# Side-chain swaps in a minibinder for hydroxypyruvate isomerase

The target was a hydroxypyruvate isomerase from Alphaproteobacteria, shown here as a sequence that may cover only one domain: MLFSANLGFLFRDRPLPEAVSAARRHGFDAVECHWPYDTPAEELRTALIDADFRMQGLNTRPGDVAAGEFGLAALPGAVDRARAAIDEAIAYAAAIGAGNVHVMAGRSDGGIAAEDTFRANLDHACRAAAERGLSILIEPINLRDVAGYHLSRAEHAAEIITALGHANLKMMFDCYHLQIMQGDLTRLFEKHAAMVGHVQIAAVPDRGEPDAGELNYPDLLAAILRAGFTAPVGAEYKPRSGDTEAGLGWLPAFRKIGDLA

The starting design was an 88-residue minibinder: GFEKAKYAFLYYFGMEELDDIIEVQNAFNKRVEEKLDKEKAEELKKEYKDLVEDAKEIKEKFEEGKYEEAKEEINELFKRRRKILKKL

A model of the two together, with the target as the first chain:
């Protein structure tokens, strides 16, 4: 099994280009990030080349987080801002050779106007990303952590993907979020496997290292591999000690998942 | 409603980011000691320690329900963290 280090959570004691180098030294197979925009794209690209990594993906800007925004694409009053954030993310992803852009939906009233806005902005994103050979991801996010988030269930993401029909629109299947919202993750993944573009893991409930908590990740990840997902799995967790390197004991064992399948 | 959901999210997200700043301090201090000379390392460790103290103060405001004060301070705290990290 292959693993991507999520640099939005891991190696936060150093600048993003140095976190890329650290992920290579510690045996990760890829990297991913949240919002790399404060790092010049050429500086991040150089670090990726030096580490022999491809960036799995990055997010659109979250907007004004202090004002309660957490994504813009489902906000009917923010279409121009959402499309600017999407276009920026696509341009940055292309400049660094990333594979995916996660379009953050945002917090909404869940009404028809928000859904229509989200779908229209995703149609824009998918067309713009296709010109650059990029995929667009949408992620169900749990409502305990992000109250009012527009997209919180796998079935809702699947409905949007099916309705829009873009070949480059896929689901980010975050096991942490989906366990909190739905559970039954093996069956949930099998149902939606064909539209999954990325998988992420963390312990539940504390979002710590994946080798503890209520999820049996060795069994779940073996099932995900058998269902045909072979790309690096994103390790998106909060190091329990605050020291990423001290908590990497799980990685050697998890790399062996699927070896004797 | 929406206003209550807004403050609940700000509390959760803000507390998570502030906890990250606080919990990373020992790893940050180890990193600066490995990379910088003694005088620069002590200076940067002090800057990060001041950041951690301010993060704890903002956490207290969140816990006390002073969401508007915490909101105004948290973005500046994140900007300071980025500047400190760039010196490494």
């Amino acid at each position: 099994m292959l693993f991507s280090a999520n640099l939005g959570f891991l190696f936060r004691d150093r600048p993003l280009p140095e976190a890329v180098s650290a992920a290579r030294r510690h045996g990760f197979d890829a990297v991913e990030c949240h919002w790399p925009y404060d790092t010049p794209a050429e500086e991040l690209r150089t670090a990726l080349i030096d580490a022999d990594f491809r960036m799995q993906g990055l997010n659109t800007r979250p907007g004004d987080v202090a004002a309660g925004e957490f994504g813009l694409a489902a906000l009917p009053g923010a279409v121009d801002r959402a499309r600017a954030a999407i276009d920026e993310a696509i341009a940055y992803a292309a400049a660094i050779g990333a594979g995916n852009v996660h379009v953050m939906a945002g917090r909404s009233d869940g009404g028809i106007a928000a859904e229509d806005t989200f779908r229209a902005n995703l149609d824009h994103a998918c067309r713009a990303a296709a010109e650059r050979g990029l995929s667009i991801l949408i992620e169900p996010i749990n409502l305990r952590d992000v109250a009012g988030y527009h997209l919180s269930r796998a079935e809702h993401a699947a409905e949007i993907i099916t309705a829009l029909g873009h070949a480059n629109l896929k689901m980010m299947f975050d096991c942490y979020h989906l366990q909190i919202m739905q559970g039954d993750l093996t069956r949930l993944f099998e149902k939606h496997a064909a539209m999954v573009g990325h998988v992420q893991i963390a312990a539940v409930p504390d979002r710590g290292e994946p080798d503890a908590g209520e999820l049996n990740y060795p069994d779940l990840l073996a099932a995900i591999l058998r269902a045909g997902f072979t790309a690096p799995v994103g390790a998106e967790y909060k190091p329990r000690s605050g020291d990423t390197e001290a908590g990497l004991g799980w990685l050697p064992a998890f790399r062996k998942i699927g070896d004797l399948a | 409603g929406f206003e209550k959901a807004k403050y609940a999210f700000l509390y959760y997200f803000g507390m998570e980011e502030l906890d990250d700043i606080i919990e990373v301090q020992n790893a940050f201090n180890k990193r600066v000691e490995e990379k910088l000379d003694k005088e620069k390392a002590e200076e940067l460790k002090k800057e990060y320690k001041d950041l951690v103290e301010d993060a704890k103060e903002i956490k207290e405001k969140f816990e006390e329900g002073k969401y508007e004060e915490a909101k105004e301070e948290i973005n500046e705290l994140f900007k300071r963290r980025r500047k400190i990290l760039k010196k490494l």

The site lay mostly in the target's loops. One end offered a largely nonpolar patch around Val65, Ala66 and Phe70, and the other a charged surface including Arg12, Asp13, Arg14 and Asp38. The binder's first helix spanned both, supported by its third. All structures and binding effects described here were computed and are not experimental findings. Each design was made from, and compared with, the best so far, called the template.

1. Swapping alanine 27 to arginine, in the first helix, had a strongly negative predicted effect. The alanine had rested against target Asp13 and Asp243, whereas the new design could not be placed reliably on the target. Arginine complements these acids in charge, so its bulk was the likelier problem.

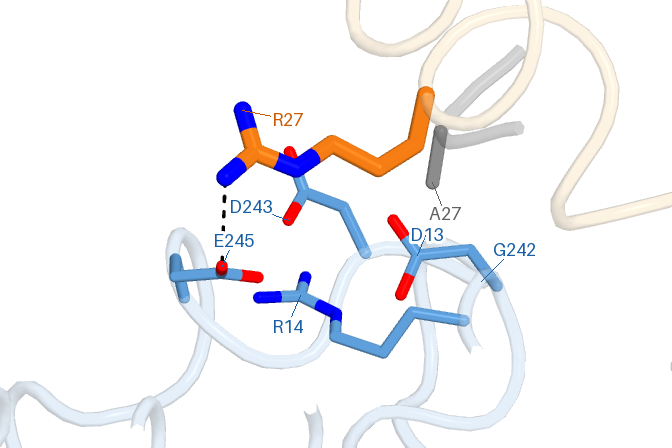
Alanine 27 to arginine near target Asp13 and Asp243, with the old side chain in gray, the new one in orange and target residues in blue. Here and below, any dashes link polar atoms that lie close in one sampled model; the text follows the consensus of the predictions, so the two can differ.

2. Changing alanine 27 to serine was predicted to strengthen binding. Serine stayed against target Asp13 and added a hydrogen bond to it, suggesting that a hydroxyl could engage the acid without demanding much more room. Binder Arg31 also settled against that aspartate, while binder Val24 left target Arg12. This design became the template.

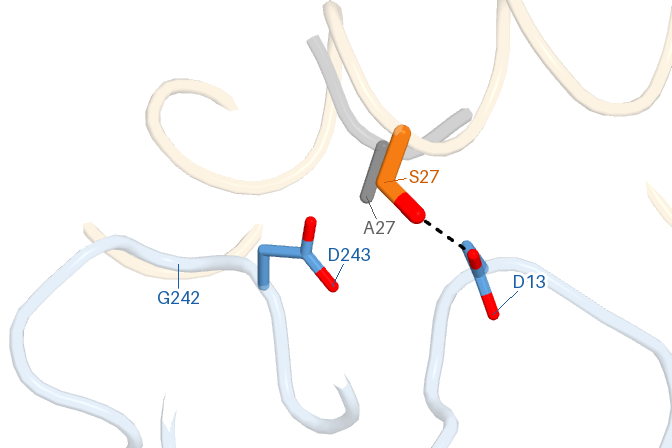
Alanine 27 to serine beside target Asp13, Gly242 and Asp243.

3. The next design combined alanine 5 to glutamate, phenylalanine 13 to isoleucine, glutamate 23 to asparagine and lysine 86 to arginine, and the predicted effect was positive. Isoleucine preserved the nonpolar contact with target Val65 and Phe70. In the third helix, Arg86 hydrogen-bonded to the backbone of target Asp38, which the lysine had only grazed. Position 23 remained peripheral, position 5 lost a backbone hydrogen bond with target Arg107, and binder Lys6 left target Ala67. No swap could be credited individually, and all four entered the template.

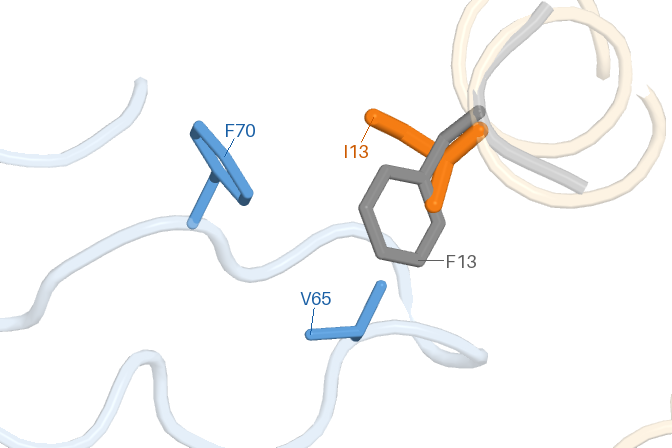
Phenylalanine 13 to isoleucine beside target Val65 and Phe70.

4. With glutamate 16 to methionine, in the first helix, predicted binding was essentially unchanged. The salt bridge to target Lys238 disappeared, but methionine lay along that lysine and reached target Phe9. Nonpolar contact may have offset the lost charge pair, although binder Ile13 also slipped off target Val65. The template was retained.

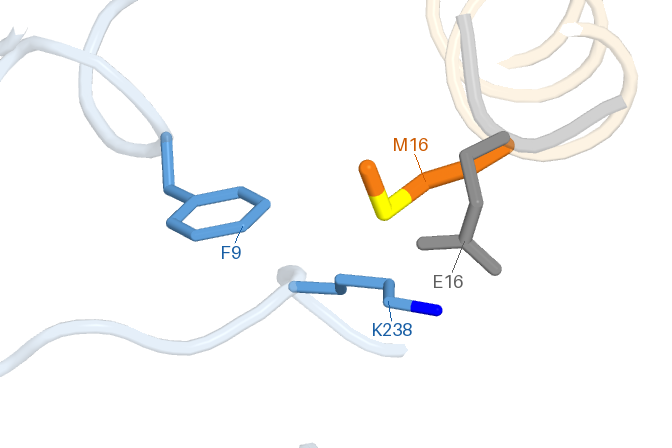
Glutamate 16 to methionine near target Phe9 and Lys238.

5. Together, glutamate 16 to lysine and valine 24 to phenylalanine were predicted to weaken binding greatly. No dependable binding arrangement emerged. Lysine would put a positive charge where glutamate had paired with target Lys238, and phenylalanine might crowd target Asp13, which valine had touched. Either could have been responsible, and neither was kept.

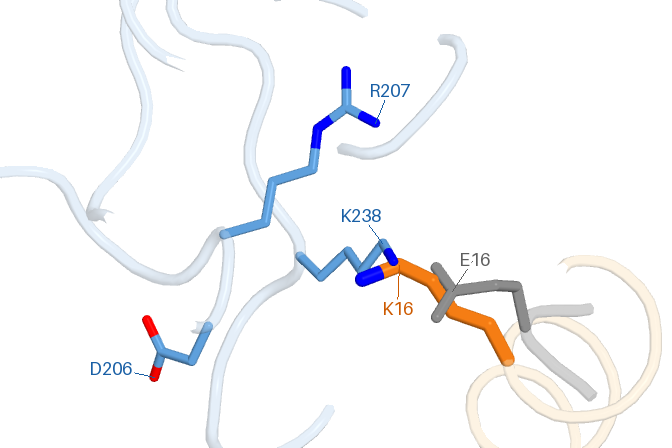
Glutamate 16 to lysine, overlaid on the template's pose, near target Asp206, Arg207 and Lys238.

6. For serine 27 to tyrosine, the predicted effect was sharply negative. Serine had hydrogen-bonded to target Asp13 and touched Asp243, but with tyrosine the binder's placement became uncertain. Both side chains carry a hydroxyl, so this result, like that for arginine, pointed to a shortage of space.

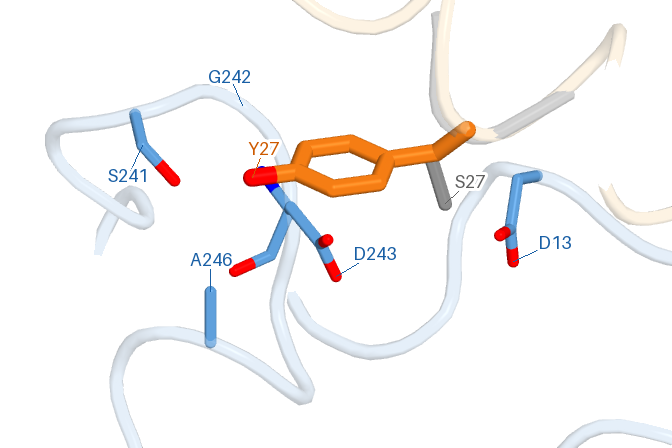
Serine 27 to tyrosine, overlaid on the template's pose, near target Asp13, Gly242 and Asp243.

7. Replacing arginine 31 with glutamine, further along the first helix, had a neutral predicted effect. Arginine had formed salt bridges with target Asp13 and Glu245 while sitting close to the like charges of target Arg14 and Arg25. Glutamine lay against target Asp13 and Arg14 without either attraction or repulsion between charges, and these changes may have cancelled. Binder Phe28 and Leu88 gained contacts with target Asp13 and Pro15, respectively, but the template stood.

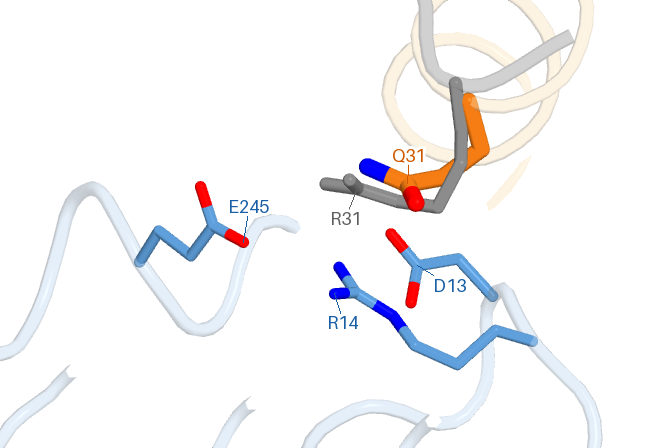
Arginine 31 to glutamine among target Asp13, Arg14 and Glu245.

8. The swap of glycine 14 to phenylalanine was predicted to strengthen binding. Glycine had made no lasting contact from this first-helix position, whereas the ring covered target Val65 and Ala66. Burying more of the nonpolar patch plausibly explained the gain, and replacing glycine may also have steadied the helix. Binder Ile13 gave up target Val65, and binder Glu5 reached target Ala147. The swap was carried forward.

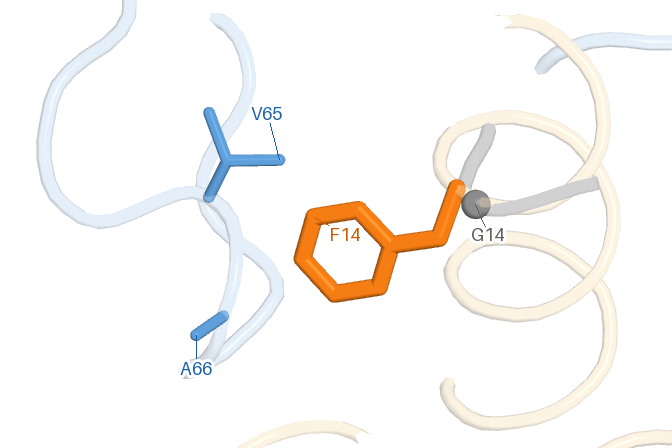
Glycine 14 to phenylalanine beside target Val65 and Ala66.

9. Pairing glutamate 16 to methionine with phenylalanine 78 to leucine gave a positive predicted effect. Methionine kept contact with target Phe9 and Lys238 without the salt bridge, and binder Ile13 regained target Val65. Position 78, in the third helix, had no persistent target contact before or after. Methionine alone had been neutral on an earlier template, so the gain might have reflected the new background, an indirect effect of leucine, or both. Both swaps joined the template.

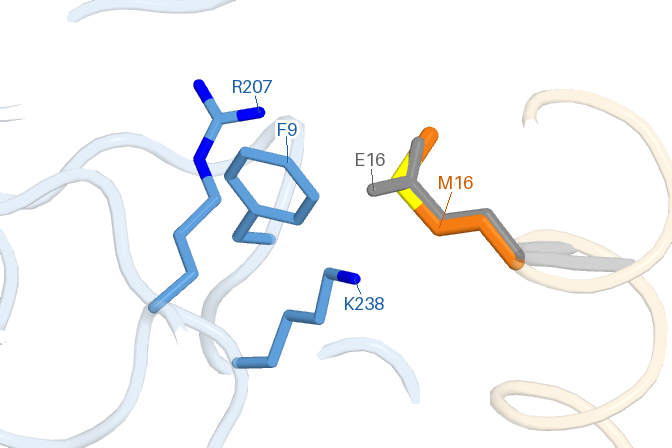
Glutamate 16 to methionine near target Phe9, Arg207 and Lys238.

10. A design carrying serine 27 to tyrosine, lysine 71 to leucine, leucine 85 to lysine and arginine 86 to lysine was predicted to weaken binding severely. The binder adopted a different pose, with Tyr27 against target Pro17, Thr39, Pro40 and Glu43. Position 71 lost its hydrogen bond to the backbone of target Ala66, and position 86 its salt bridge with target Glu43, although Lys85 paired with target Asp38. Tyrosine was the leading suspect, given its earlier result alone. The design was set aside.

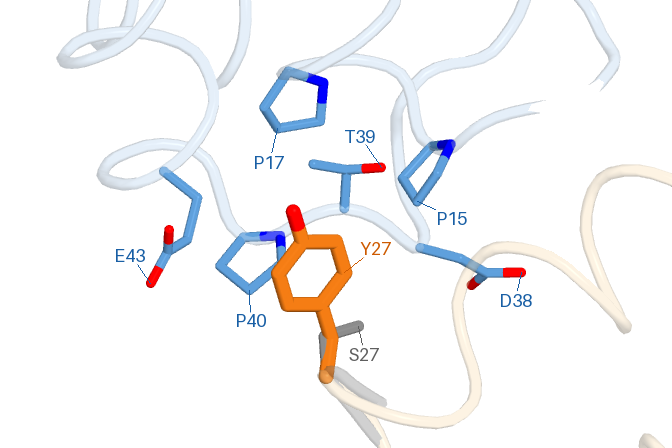
Serine 27 to tyrosine, with the old binder overlaid on the new pose, near target Pro17, Thr39, Pro40 and Glu43.

11. Lysine 71 to glutamine and asparagine 75 to lysine, both in the third helix, left predicted binding about the same. Glutamine preserved the hydrogen bond to the backbone of target Ala66, suggesting that a neutral donor sufficed, while position 75 still only brushed that alanine. Elsewhere, binder Lys6 met target Gly68, but binder Ile13 lost target Val65 and binder Arg31 lost its salt bridge to target Asp13. Neither swap was adopted.

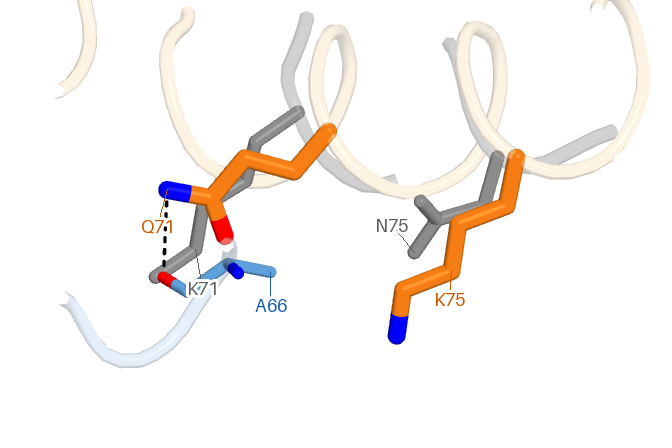
Lysine 71 to glutamine and asparagine 75 to lysine near target Ala66.

12. When phenylalanine 9 to glutamine, tyrosine 12 to isoleucine, isoleucine 13 to valine and leucine 88 to tyrosine were combined, the predicted effect was strongly negative. Binder Phe9 had nestled among target Val65, Gly68, Phe70, Arg107 and Val146, and glutamine retained only Arg107 and Val146. Isoleucine could not reproduce the tyrosine's hydrogen bond to target Asp145, and the shorter valine no longer reached target Phe70. At the binder's tip, Tyr88 added contact with target Glu18. Erosion of the nonpolar cluster probably dominated, although no swap was isolated. The template was unchanged.

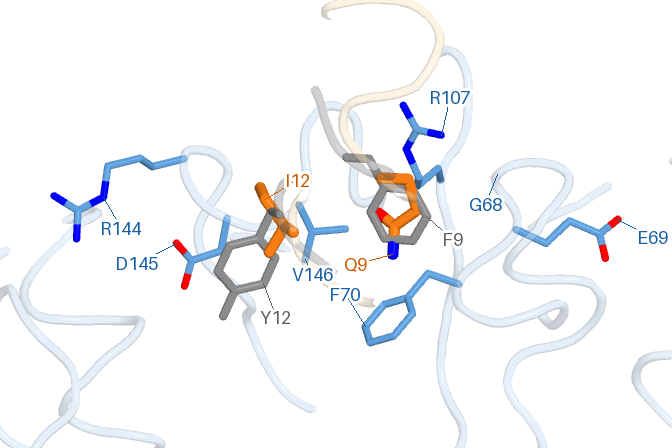
Phenylalanine 9 to glutamine and tyrosine 12 to isoleucine near target Phe70, Arg107, Asp145 and Val146.

13. Shortening leucine 85 to alanine was predicted to weaken binding. This third-helix leucine had only skimmed target Arg12 through Pro15, so its direct contacts hardly explained the loss. However, binder Phe28 lost contact with target Asp13, binder Arg31 lost its salt bridge there, and binder Arg82 sat less closely against target Asp38. Leucine may therefore have braced its neighbours, and it was retained.

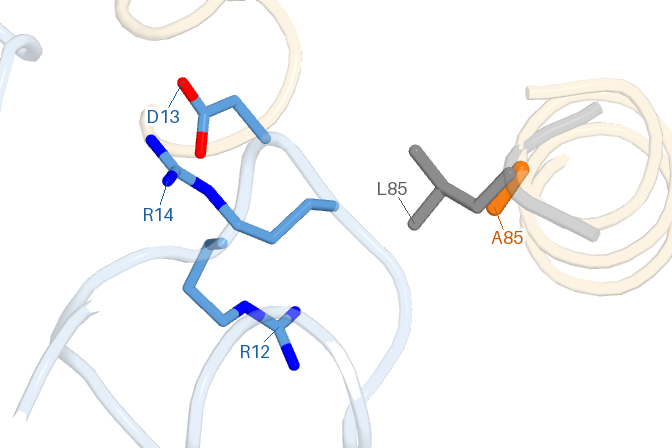
Leucine 85 to alanine near target Arg12, Asp13 and Arg14.

14. The predicted effect of phenylalanine 14 to leucine, valine 24 to threonine, arginine 81 to tyrosine and arginine 82 to glutamine was markedly negative. Leucine did not maintain the ring's contact with target Val65 and Ala66, and binder Ile13 also left that valine. Threonine touched target Asp13 but no longer Arg12, and glutamine forfeited the salt bridge to target Asp38. Tyrosine did preserve a hydrogen bond to the backbone of target Arg12. With losses at both ends of the site, the cause could not be narrowed down, and the design was not kept.

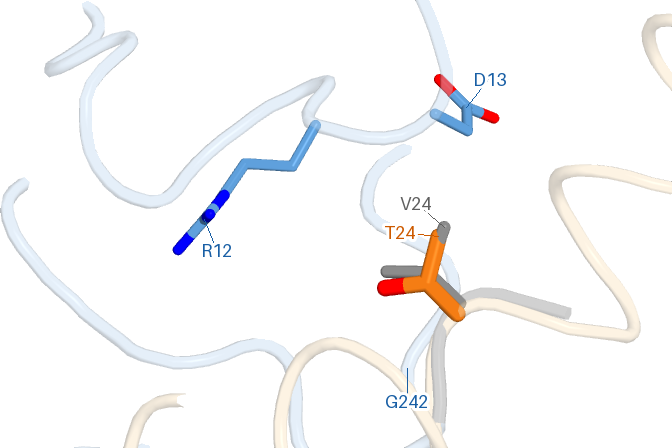
Valine 24 to threonine near target Arg12, Asp13 and Gly242.

15. Exchanging aspartate 20 for phenylalanine, midway along the first helix, made little predicted difference. A salt bridge to target Arg12 gave way to ring contacts with target Phe9, Arg12 and Lys238. Binder Val24 lost target Arg12 and Asp13, and binder Phe28 lost that aspartate too, so gains and losses may have balanced. The template remained in place.

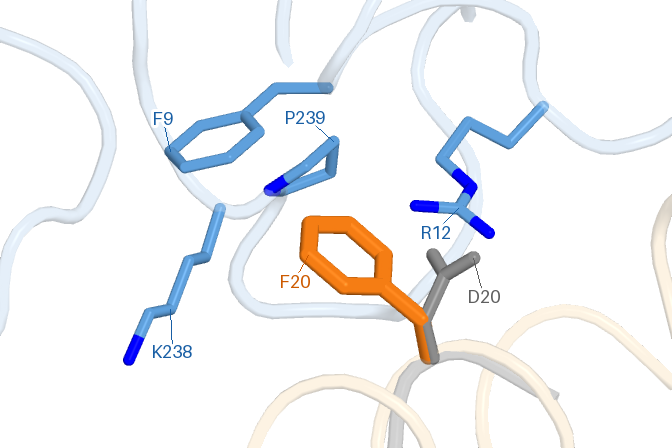
Aspartate 20 to phenylalanine among target Phe9, Arg12 and Lys238.

Design 9 was the best overall, with a confidently modelled interface and far stronger predicted binding than the start. It carried the new residues Glu5, Ile13, Phe14, Met16, Asn23, Ser27, Leu78 and Arg86: GFEKEKYAFLYYIFMMELDDIINVQNSFNKRVEEKLDKEKAEELKKEYKDLVEDAKEIKEKFEEGKYEEAKEEINELLKRRRKILRKL

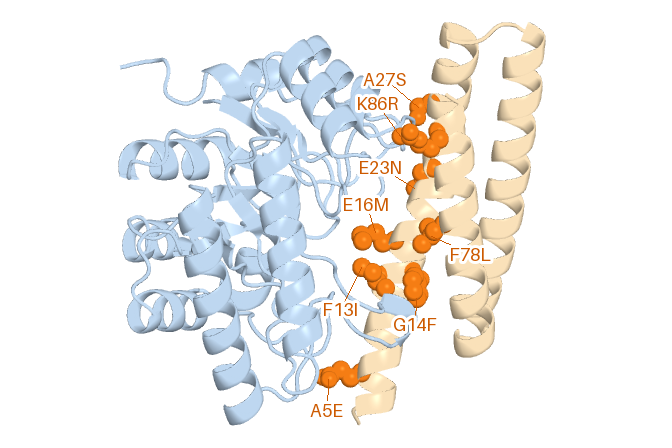
The final complex, with the target in pale blue, the binder in pale orange and side chains that differ from the start as orange spheres.

For this target, the predictions favored covering the Val65, Ala66 and Phe70 patch with substantial nonpolar side chains, supplied by binder Phe9, Ile13 and Phe14, with binder Tyr12 hydrogen-bonding to target Asp145. Of these, only Phe14 was tested alone. At the charged end, they favored a small hydrogen-bond donor at binder position 27, facing target Asp13, and leucine over alanine at 85. The best design also paired binder Glu17 and Asp20 with target Arg12, and binder Lys35, Arg82 and Arg86 with target Glu18, Asp38 and Glu43, respectively. Charge appeared dispensable at binder positions 16, 20, 31 and 71 when the replacement kept contact or a hydrogen bond. The predictions argued most clearly against bulk at 27. Less certainly, because the swaps came in groups, they disfavored trimming the nonpolar cluster, removing Arg82, or combining a positive charge at 16 with a large ring at 24.